A binder for this site has to cover exposed nonpolar side chains while accommodating the acidic and basic groups scattered among them. The target is a polymerase nucleotidyl transferase domain-containing protein from the TACK group of archaea, and the binder is a 93-residue minibinder that faces it mainly with helices 2 and 4.

Target sequence: MVNYDYLIKDARMRQDVFKKLDKYLRIIKEVVRSIDPDAEVYLFGSVAENRYALSSDIDVLVITNADPGIVLEKLWRAGIGPPFEVHIRMPNELVYYERFSN

Starting binder: SAEIYLKRIKSLLKQLKKVDSKTSKAFYLLYELFMEQRKFARAIKNPEEFEKEIEEILKEGREAMEKILTYKPDFKEIAEEAFERVKFLFYGQ

Backbone model:
Amino acid sequence: MVNYDYLIKDARMRQDVFKKLDKYLRIIKEVVRSIDPDAEVYLFGSVAENRYALSSDIDVLVITNADPGIVLEKLWRAGIGPPFEVHIRMPNELVYYERFSN
Amino acid sequence: SAEIYLKRIKSLLKQLKKVDSKTSKAFYLLYELFMEQRKFARAIKNPEEFEKEIEEILKEGREAMEKILTYKPDFKEIAEEAFERVKFLFYGQ
């Protein structure tokens, strides 16, 4: 069943996120680096390739040796949820991602 | 293809049934589950083809989420919002 209030709320939230994308990416970097100072944060997928629409997810790659559950928990507490899709990977997994933007 | 994401979802659900729901690993697996479910929903061309599978993975996903939320009640709103986004991608179009 489609909830029209959810659609409107979601669209407004997404507009805010895309408008302030640099601010949210800074928050992500600050949170992950508070856990692991050497963590790297990249954009990838359709947003990194400038092929996105308002309905697109924002794919973020976090390269860290820190525990992924702890990282994701802190990110959610900091307001980093949908439309962000955060992928936590170890440094040796970076080769699997073709395009990055930081 | 959509089937690849469905296989990944089933694997994650199996892991979620075995994992200690109190752990950070459980939280990570739940997050990965929601991501794979969104990918599956976007990959499906014909939702009728997977109607039973969608119902099953959403039911199992909610069960896994509710177990984890017992130990992290302050994430209830955030986790339920993420689950509702998955449901919207399957049924809201």

All structures and outcomes here are computed predictions that no measurement has confirmed. Each variant is compared with the reference, the best design so far, beginning with the starting binder.

## Tyr31Asn

Binder Tyr31, on helix 2, lies against target Leu72, Trp76 and Val86 and hydrogen-bonds to the Val86 backbone. Suppose someone swaps in Tyr31Asn. Would that be an upgrade for binding?

Yes, a predicted upgrade, and this variant becomes the reference. Asn31 keeps the hydrogen bond and the Leu72 contact, while binder Ala82 reaches target Pro82. A compact side chain may let the surfaces settle together.

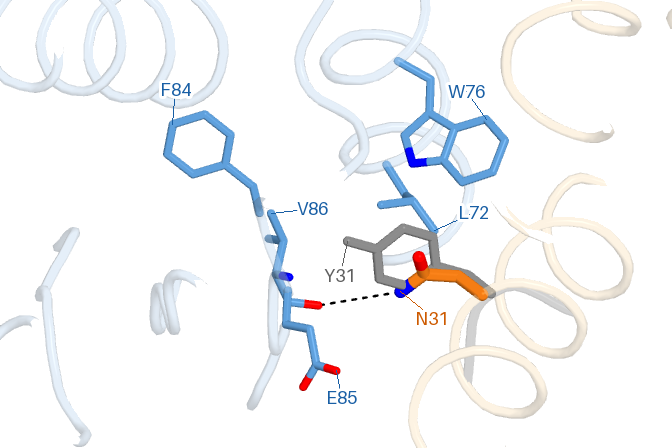
Tyr31Asn near target Leu72, Trp76 and Val86, with the old side chain gray, the new one orange and target residues blue. In every panel, a dashed line is a polar contact in that particular model; the text follows the consensus of the predictions, so the two can differ.

## Ile78Val

On helix 4, binder Ile78 touches target Trp76 and Gly81. Does Ile78Val sacrifice binding strength?

Yes, predicted strength falls. Val78 touches only Trp76, and binder Lys72 stops packing against target Glu73. One carbon smaller, valine probably underfills the space.

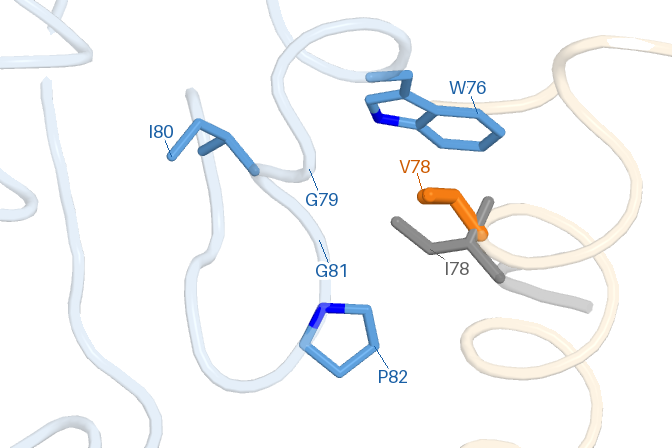
Ile78Val beside target Trp76 and Gly81.

## Phe27Arg

Binder Phe27, on helix 2, covers target Leu72, Glu73 and Trp76. Is binding worse or better with Phe27Arg?

Far worse, as modelled. Arg27 forms a salt bridge with Glu73 and still meets Trp76, but leaves Leu72. Binder Phe34 and Lys72 also lose packing, and Lys72 nears the like-charged target Arg77. The ion pair apparently cannot replace aromatic packing.

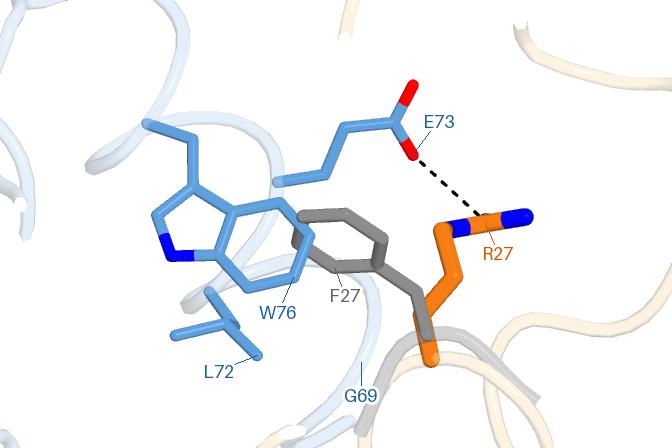
Phe27Arg among target Leu72, Glu73 and Trp76.

## Tyr28Ile and Arg85Leu

Binder Tyr28 (helix 2) rests on target Pro68. Binder Arg85 (helix 4) pairs with target Asp10, hydrogen-bonds to the Ser55 backbone and lies near Arg14. Would swapping in Tyr28Ile and Arg85Leu be an upgrade?

No, a large predicted downgrade, and the binder can no longer be placed reliably. Losing the ring, the arginine's polar bonds or both could be responsible.

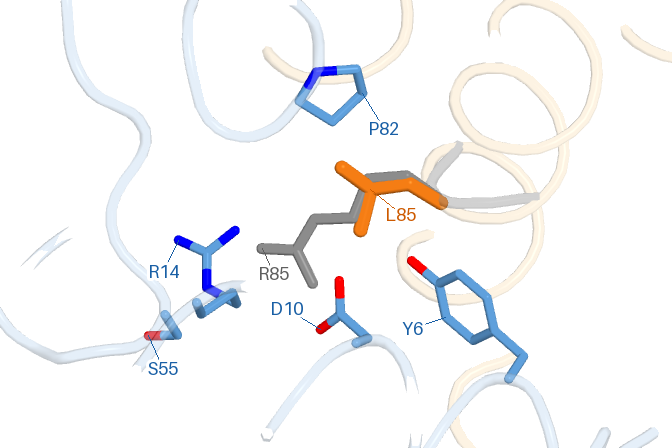
Arg85Leu, laid onto the earlier design's pose, near target Asp10, Arg14 and Ser55.

## Glu84Val

Binder Glu84, on helix 4, grazes target Tyr6. Does Glu84Val sacrifice strength?

No, computed strength is preserved, and the reference stands. Val84 packs against Tyr6, while binder Arg85 gains contact with target Pro82 but loses its bond to Ser55. These changes may cancel.

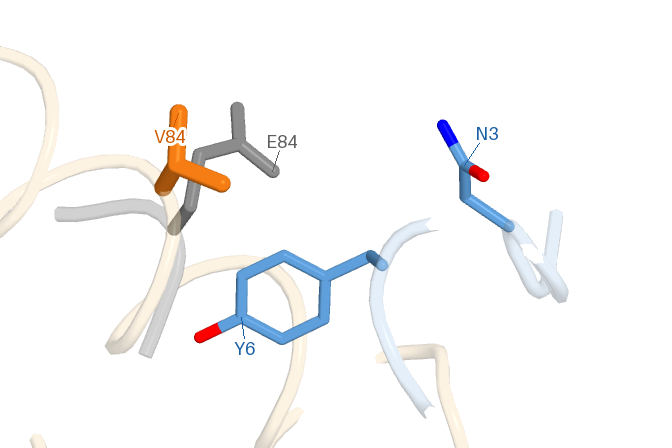
Glu84Val beside target Asn3 and Tyr6.

## Asn31Arg and Arg38Ala

Binder Asn31 touches target Leu72 and bonds to the Val86 backbone. Farther along helix 2, Arg38 lies against target Glu85 in a salt bridge. Is binding worse or better with Asn31Arg and Arg38Ala?

Much worse in the prediction, which finds no dependable bound arrangement. Crowding at 31 and a lost charge at 38 are both plausible causes, and this variant cannot separate them.

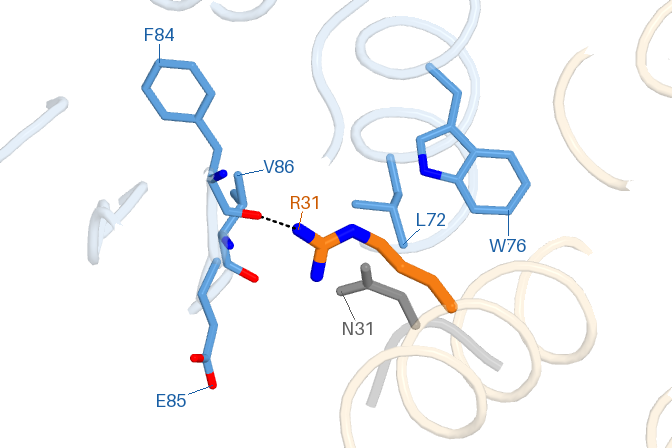
Asn31Arg near target Leu72, Trp76 and Val86.

## Glu32Asp

Binder Glu32, on helix 2, forms a salt bridge with target Arg89. Suppose Glu32Asp goes in. Is that an upgrade?

No, a predicted downgrade. Asp32 makes no lasting target contact. It keeps the charge but is probably too short to reach.

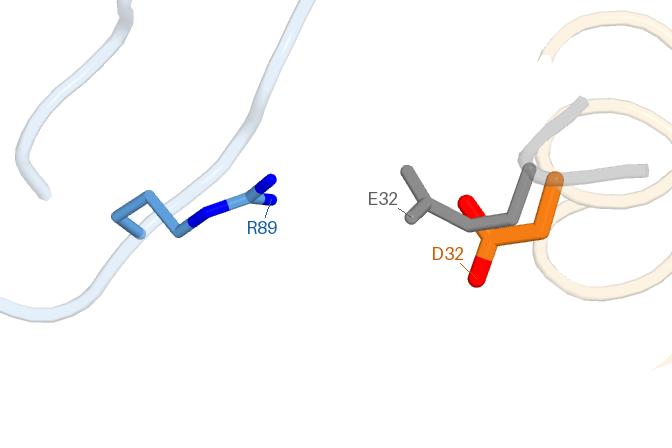
Glu32Asp with target Arg89.

## Glu32Met

The reference still pairs Glu32 with target Arg89. Does Glu32Met cost binding strength?

Yes, modelled strength drops. Met32 finds no stable partner, and binder Asn31 loses its bond to target Val86. Together with the aspartate result, this suggests that position 32 needs both length and negative charge.

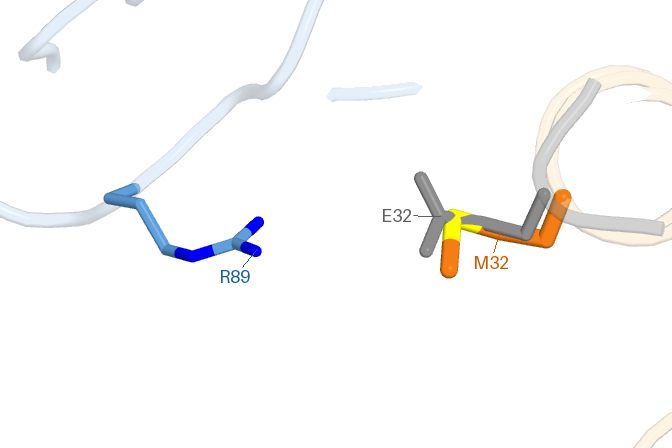
Glu32Met with target Arg89.

## Phe34Tyr

Binder Phe34, on helix 2, leans on target Trp76. Is binding worse or better with Phe34Tyr?

Neither; predicted binding is about the same, and Phe34 stays. Tyr34 only brushes Trp76, so this contact probably contributes little.

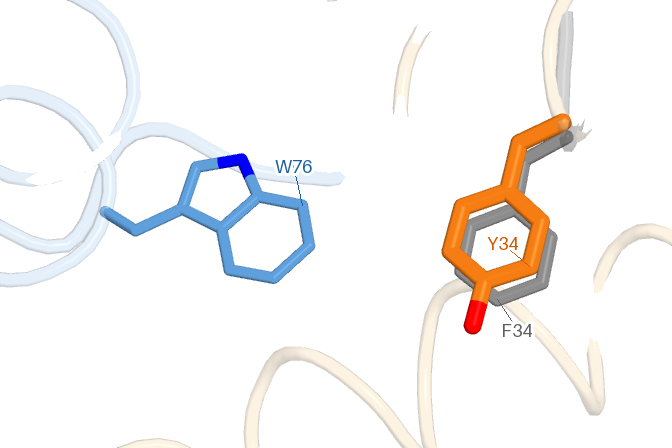
Phe34Tyr beside target Trp76.

## Glu81Met

Binder Glu81, on helix 4, has no consistent target contact. Suppose someone substitutes Glu81Met. Would that be an upgrade?

Yes, a computed upgrade, and the new reference. Met81 packs against target Tyr6 and Lys9, whose ring and hydrocarbon stem likely suit a flexible nonpolar partner. Binder Glu77 also pairs with Lys9 and binder Glu80 meets Tyr6, although binder Phe34 and Ala82 lose their contacts.

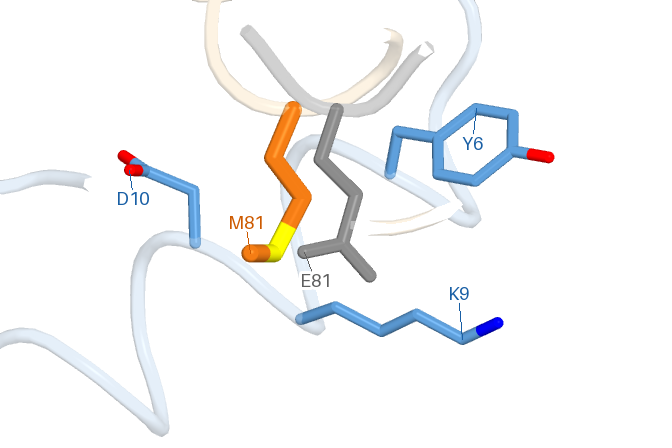
Glu81Met near target Tyr6, Lys9 and Asp10.

## Gln93Phe

Gln93, at the binder's C-terminus, holds nothing on the target steadily. Does Gln93Phe sacrifice strength?

No, expected strength is preserved, leaving the reference unchanged. Phe93 touches target Val2, while binder Met81 and Ala82 add contacts with target Asp10 and Pro82, respectively. The extra packing brings no evident benefit, and the contacts do not show why.

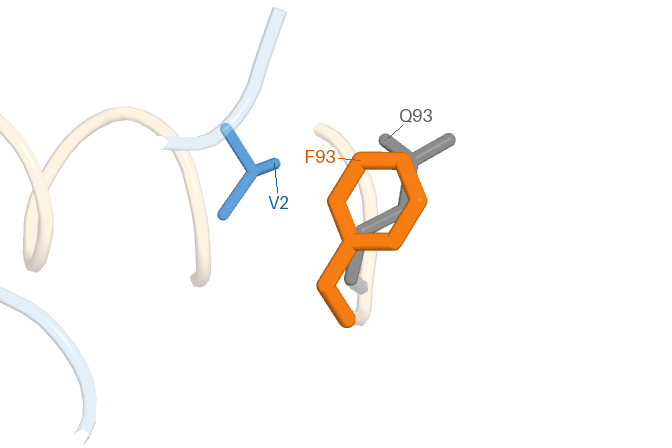
Gln93Phe beside target Val2.

## Asp74Tyr

Binder Asp74, on helix 4, makes a salt bridge with target Arg77. Is binding worse or better with Asp74Tyr?

Neither, by prediction, so Asp74 remains. Tyr74 lies against Arg77, and that packing may offset the lost ion pair.

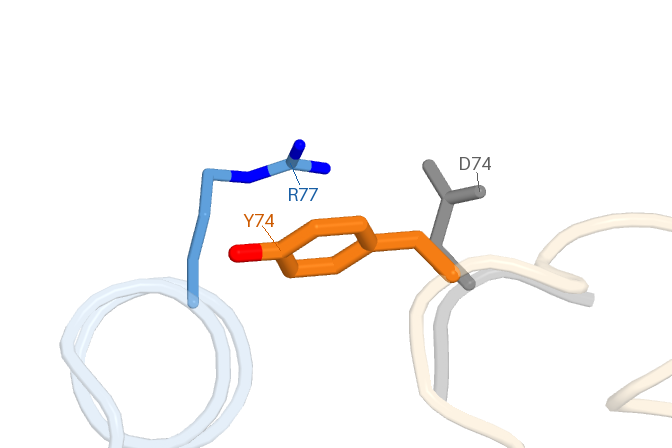
Asp74Tyr beside target Arg77.

## Ser24Thr

Binder Ser24, on helix 2, hydrogen-bonds to target Asp67 and touches Gly69. Would swapping in Ser24Thr be an upgrade?

No, more of a wash in the model, and Ser24 stays. Thr24 keeps both contacts and adds target Ile70. The hydroxyl common to both residues is probably what matters.

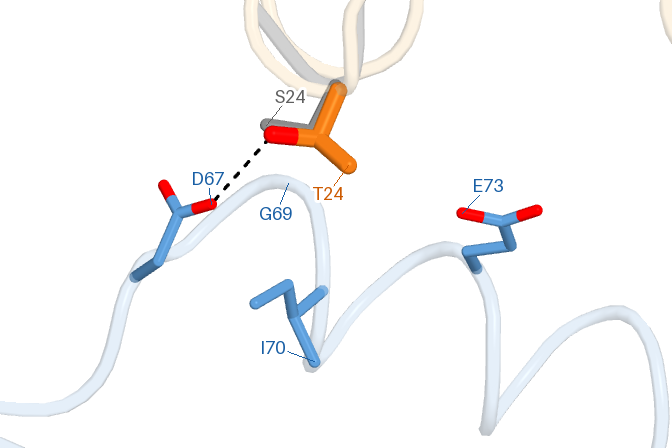
Ser24Thr near target Asp67, Gly69 and Ile70.

## Arg38Lys and Lys72Gln

Binder Arg38 bridges target Asp57 and Glu85, packing against the latter. Binder Lys72, in a loop, lies along target Glu73 in a salt bridge. Do Arg38Lys and Lys72Gln sacrifice strength?

No, predicted strength improves greatly, and both enter the reference. Lys38 keeps both salt bridges, and Gln72 hydrogen-bonds to target Arg77. Binder Ile78, Met81 and Glu84 gain target Gly79, Asp10 and Asn3, respectively, while binder Glu77 and Glu80 lose their contacts. Helix 4 may seat better, but neither mutation can be credited alone.

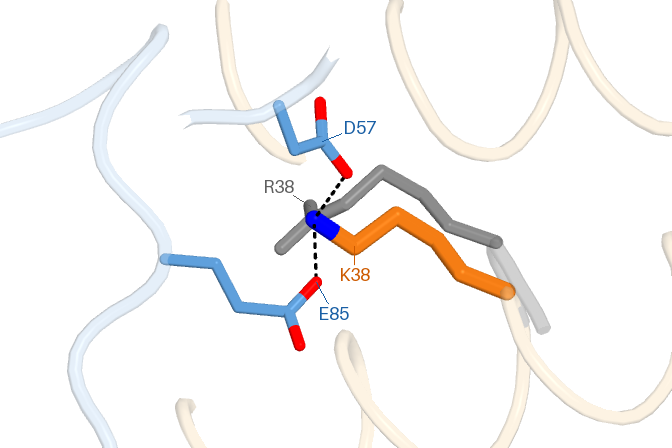
Arg38Lys with target Asp57 and Glu85.

## Asn31His

Binder Asn31 still touches target Leu72 and bonds to the Val86 backbone. Is binding worse or better with Asn31His?

Worse, as computed. His31 keeps both contacts and binder Ala82 regains target Pro82, but binder Glu32 and Glu84 lose their bonds to target Arg89 and Asn3. The bulkier ring may shift the binder, consistent with asparagine also outperforming tyrosine.

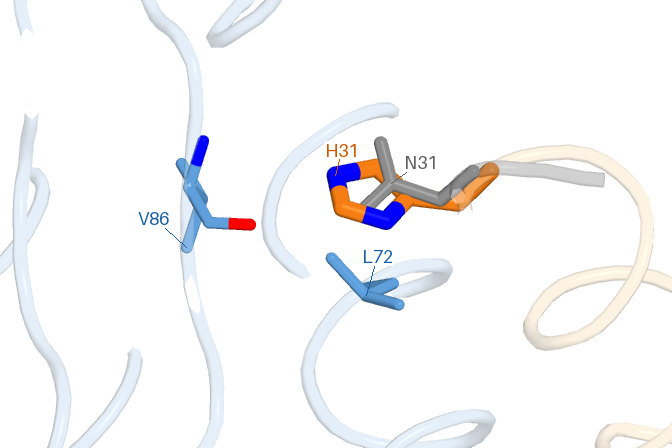
Asn31His beside target Leu72 and Val86.

## Arg42Lys

Binder Arg42, on helix 2, forms a salt bridge with target Asp57. Suppose Arg42Lys goes in. Is that an upgrade?

No, a predicted wash, so Arg42 stays. Lys42 scarcely reaches Asp57, while binder Phe27 picks up target Leu72. Binder Lys38 and Arg85 also pair with Asp57, perhaps making this bridge dispensable.

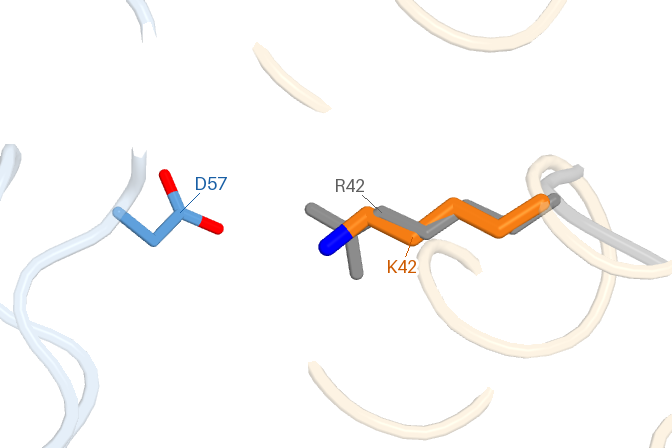
Arg42Lys with target Asp57.

## Ala79Lys and Arg85Lys

On helix 4, binder Ala79 touches target Trp76. Binder Arg85 now pairs with target Asp57 and bonds to the Ser55 backbone, near Arg14. Do Ala79Lys and Arg85Lys sacrifice strength?

Yes, predicted strength falls. Both lysines keep the old contacts, though binder Ile78 loses target Gly79. The contacts explain little, and either mutation could be responsible.

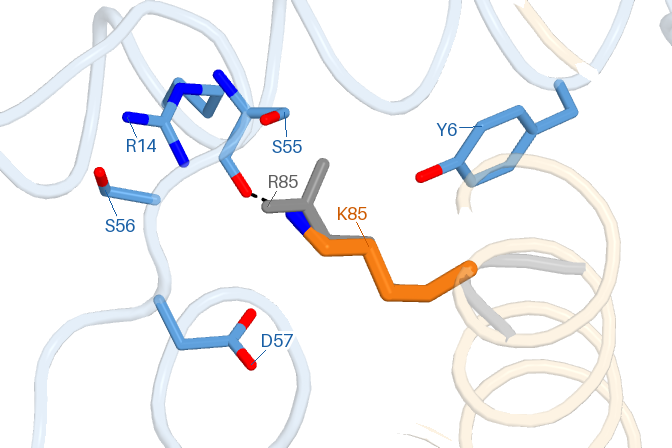
Arg85Lys near target Arg14, Ser55 and Asp57.

## Gln72Phe

Binder Gln72 hydrogen-bonds to target Arg77. Is binding worse or better with Gln72Phe?

Worse, the model predicts. Phe72 merely skims target Glu73 and Arg77, and binder Glu84 loses its bond to target Asn3. The ring probably packs too loosely to repay the lost hydrogen bonding.

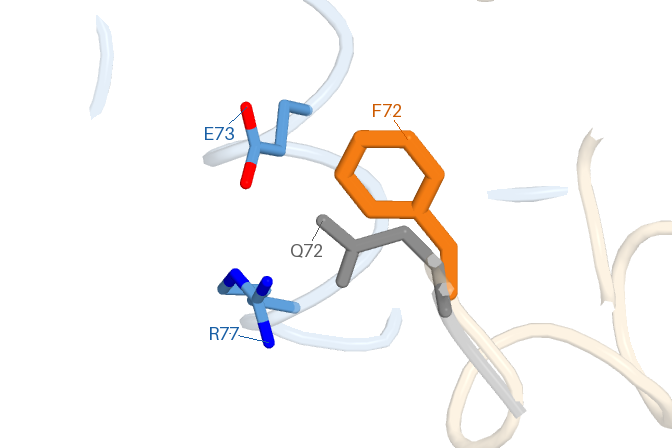
Gln72Phe near target Glu73 and Arg77.

## What the target favors

The best design carries Tyr31Asn, Arg38Lys, Lys72Gln and Glu81Met, and is predicted to bind far better than the start.

Final binder: SAEIYLKRIKSLLKQLKKVDSKTSKAFYLLNELFMEQKKFARAIKNPEEFEKEIEEILKEGREAMEKILTYQPDFKEIAEMAFERVKFLFYGQ

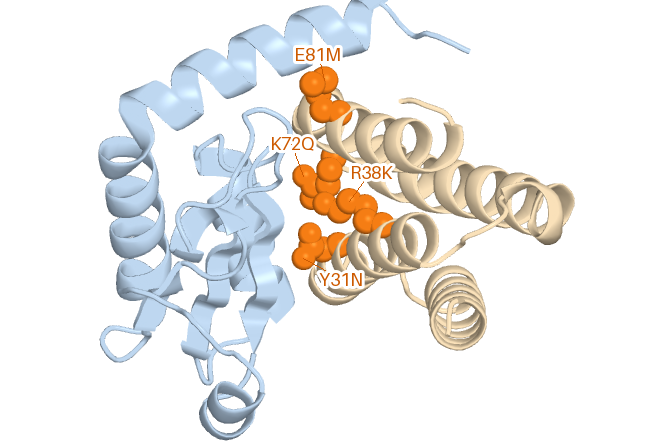
The final complex, with the target pale blue, the binder pale orange and side chains that differ from the start as orange spheres.

The predictions favor nonpolar cover around target Trp76, supplied by binder Phe27, Phe75, Ile78 and Ala79, and a flexible nonpolar side chain at binder position 81 against target Tyr6 and Lys9. At binder position 31 they favor a compact amide that bonds to the target's Val86 backbone.

Around this packing, they favor binder Glu32 reaching target Arg89, positive charges at binder 38 and 85 facing the target's acids, and a polar residue at binder 72, although the evidence for 38 and 85 comes only from paired mutations. Binder positions 24, 34, 42, 74, 84 and 93 tolerate the substitutions tried.

The changes to avoid in the binder, on these predictions, are arginine at 27, bulk at 31, a shorter or uncharged side chain at 32, phenylalanine at 72 and a smaller residue at 78.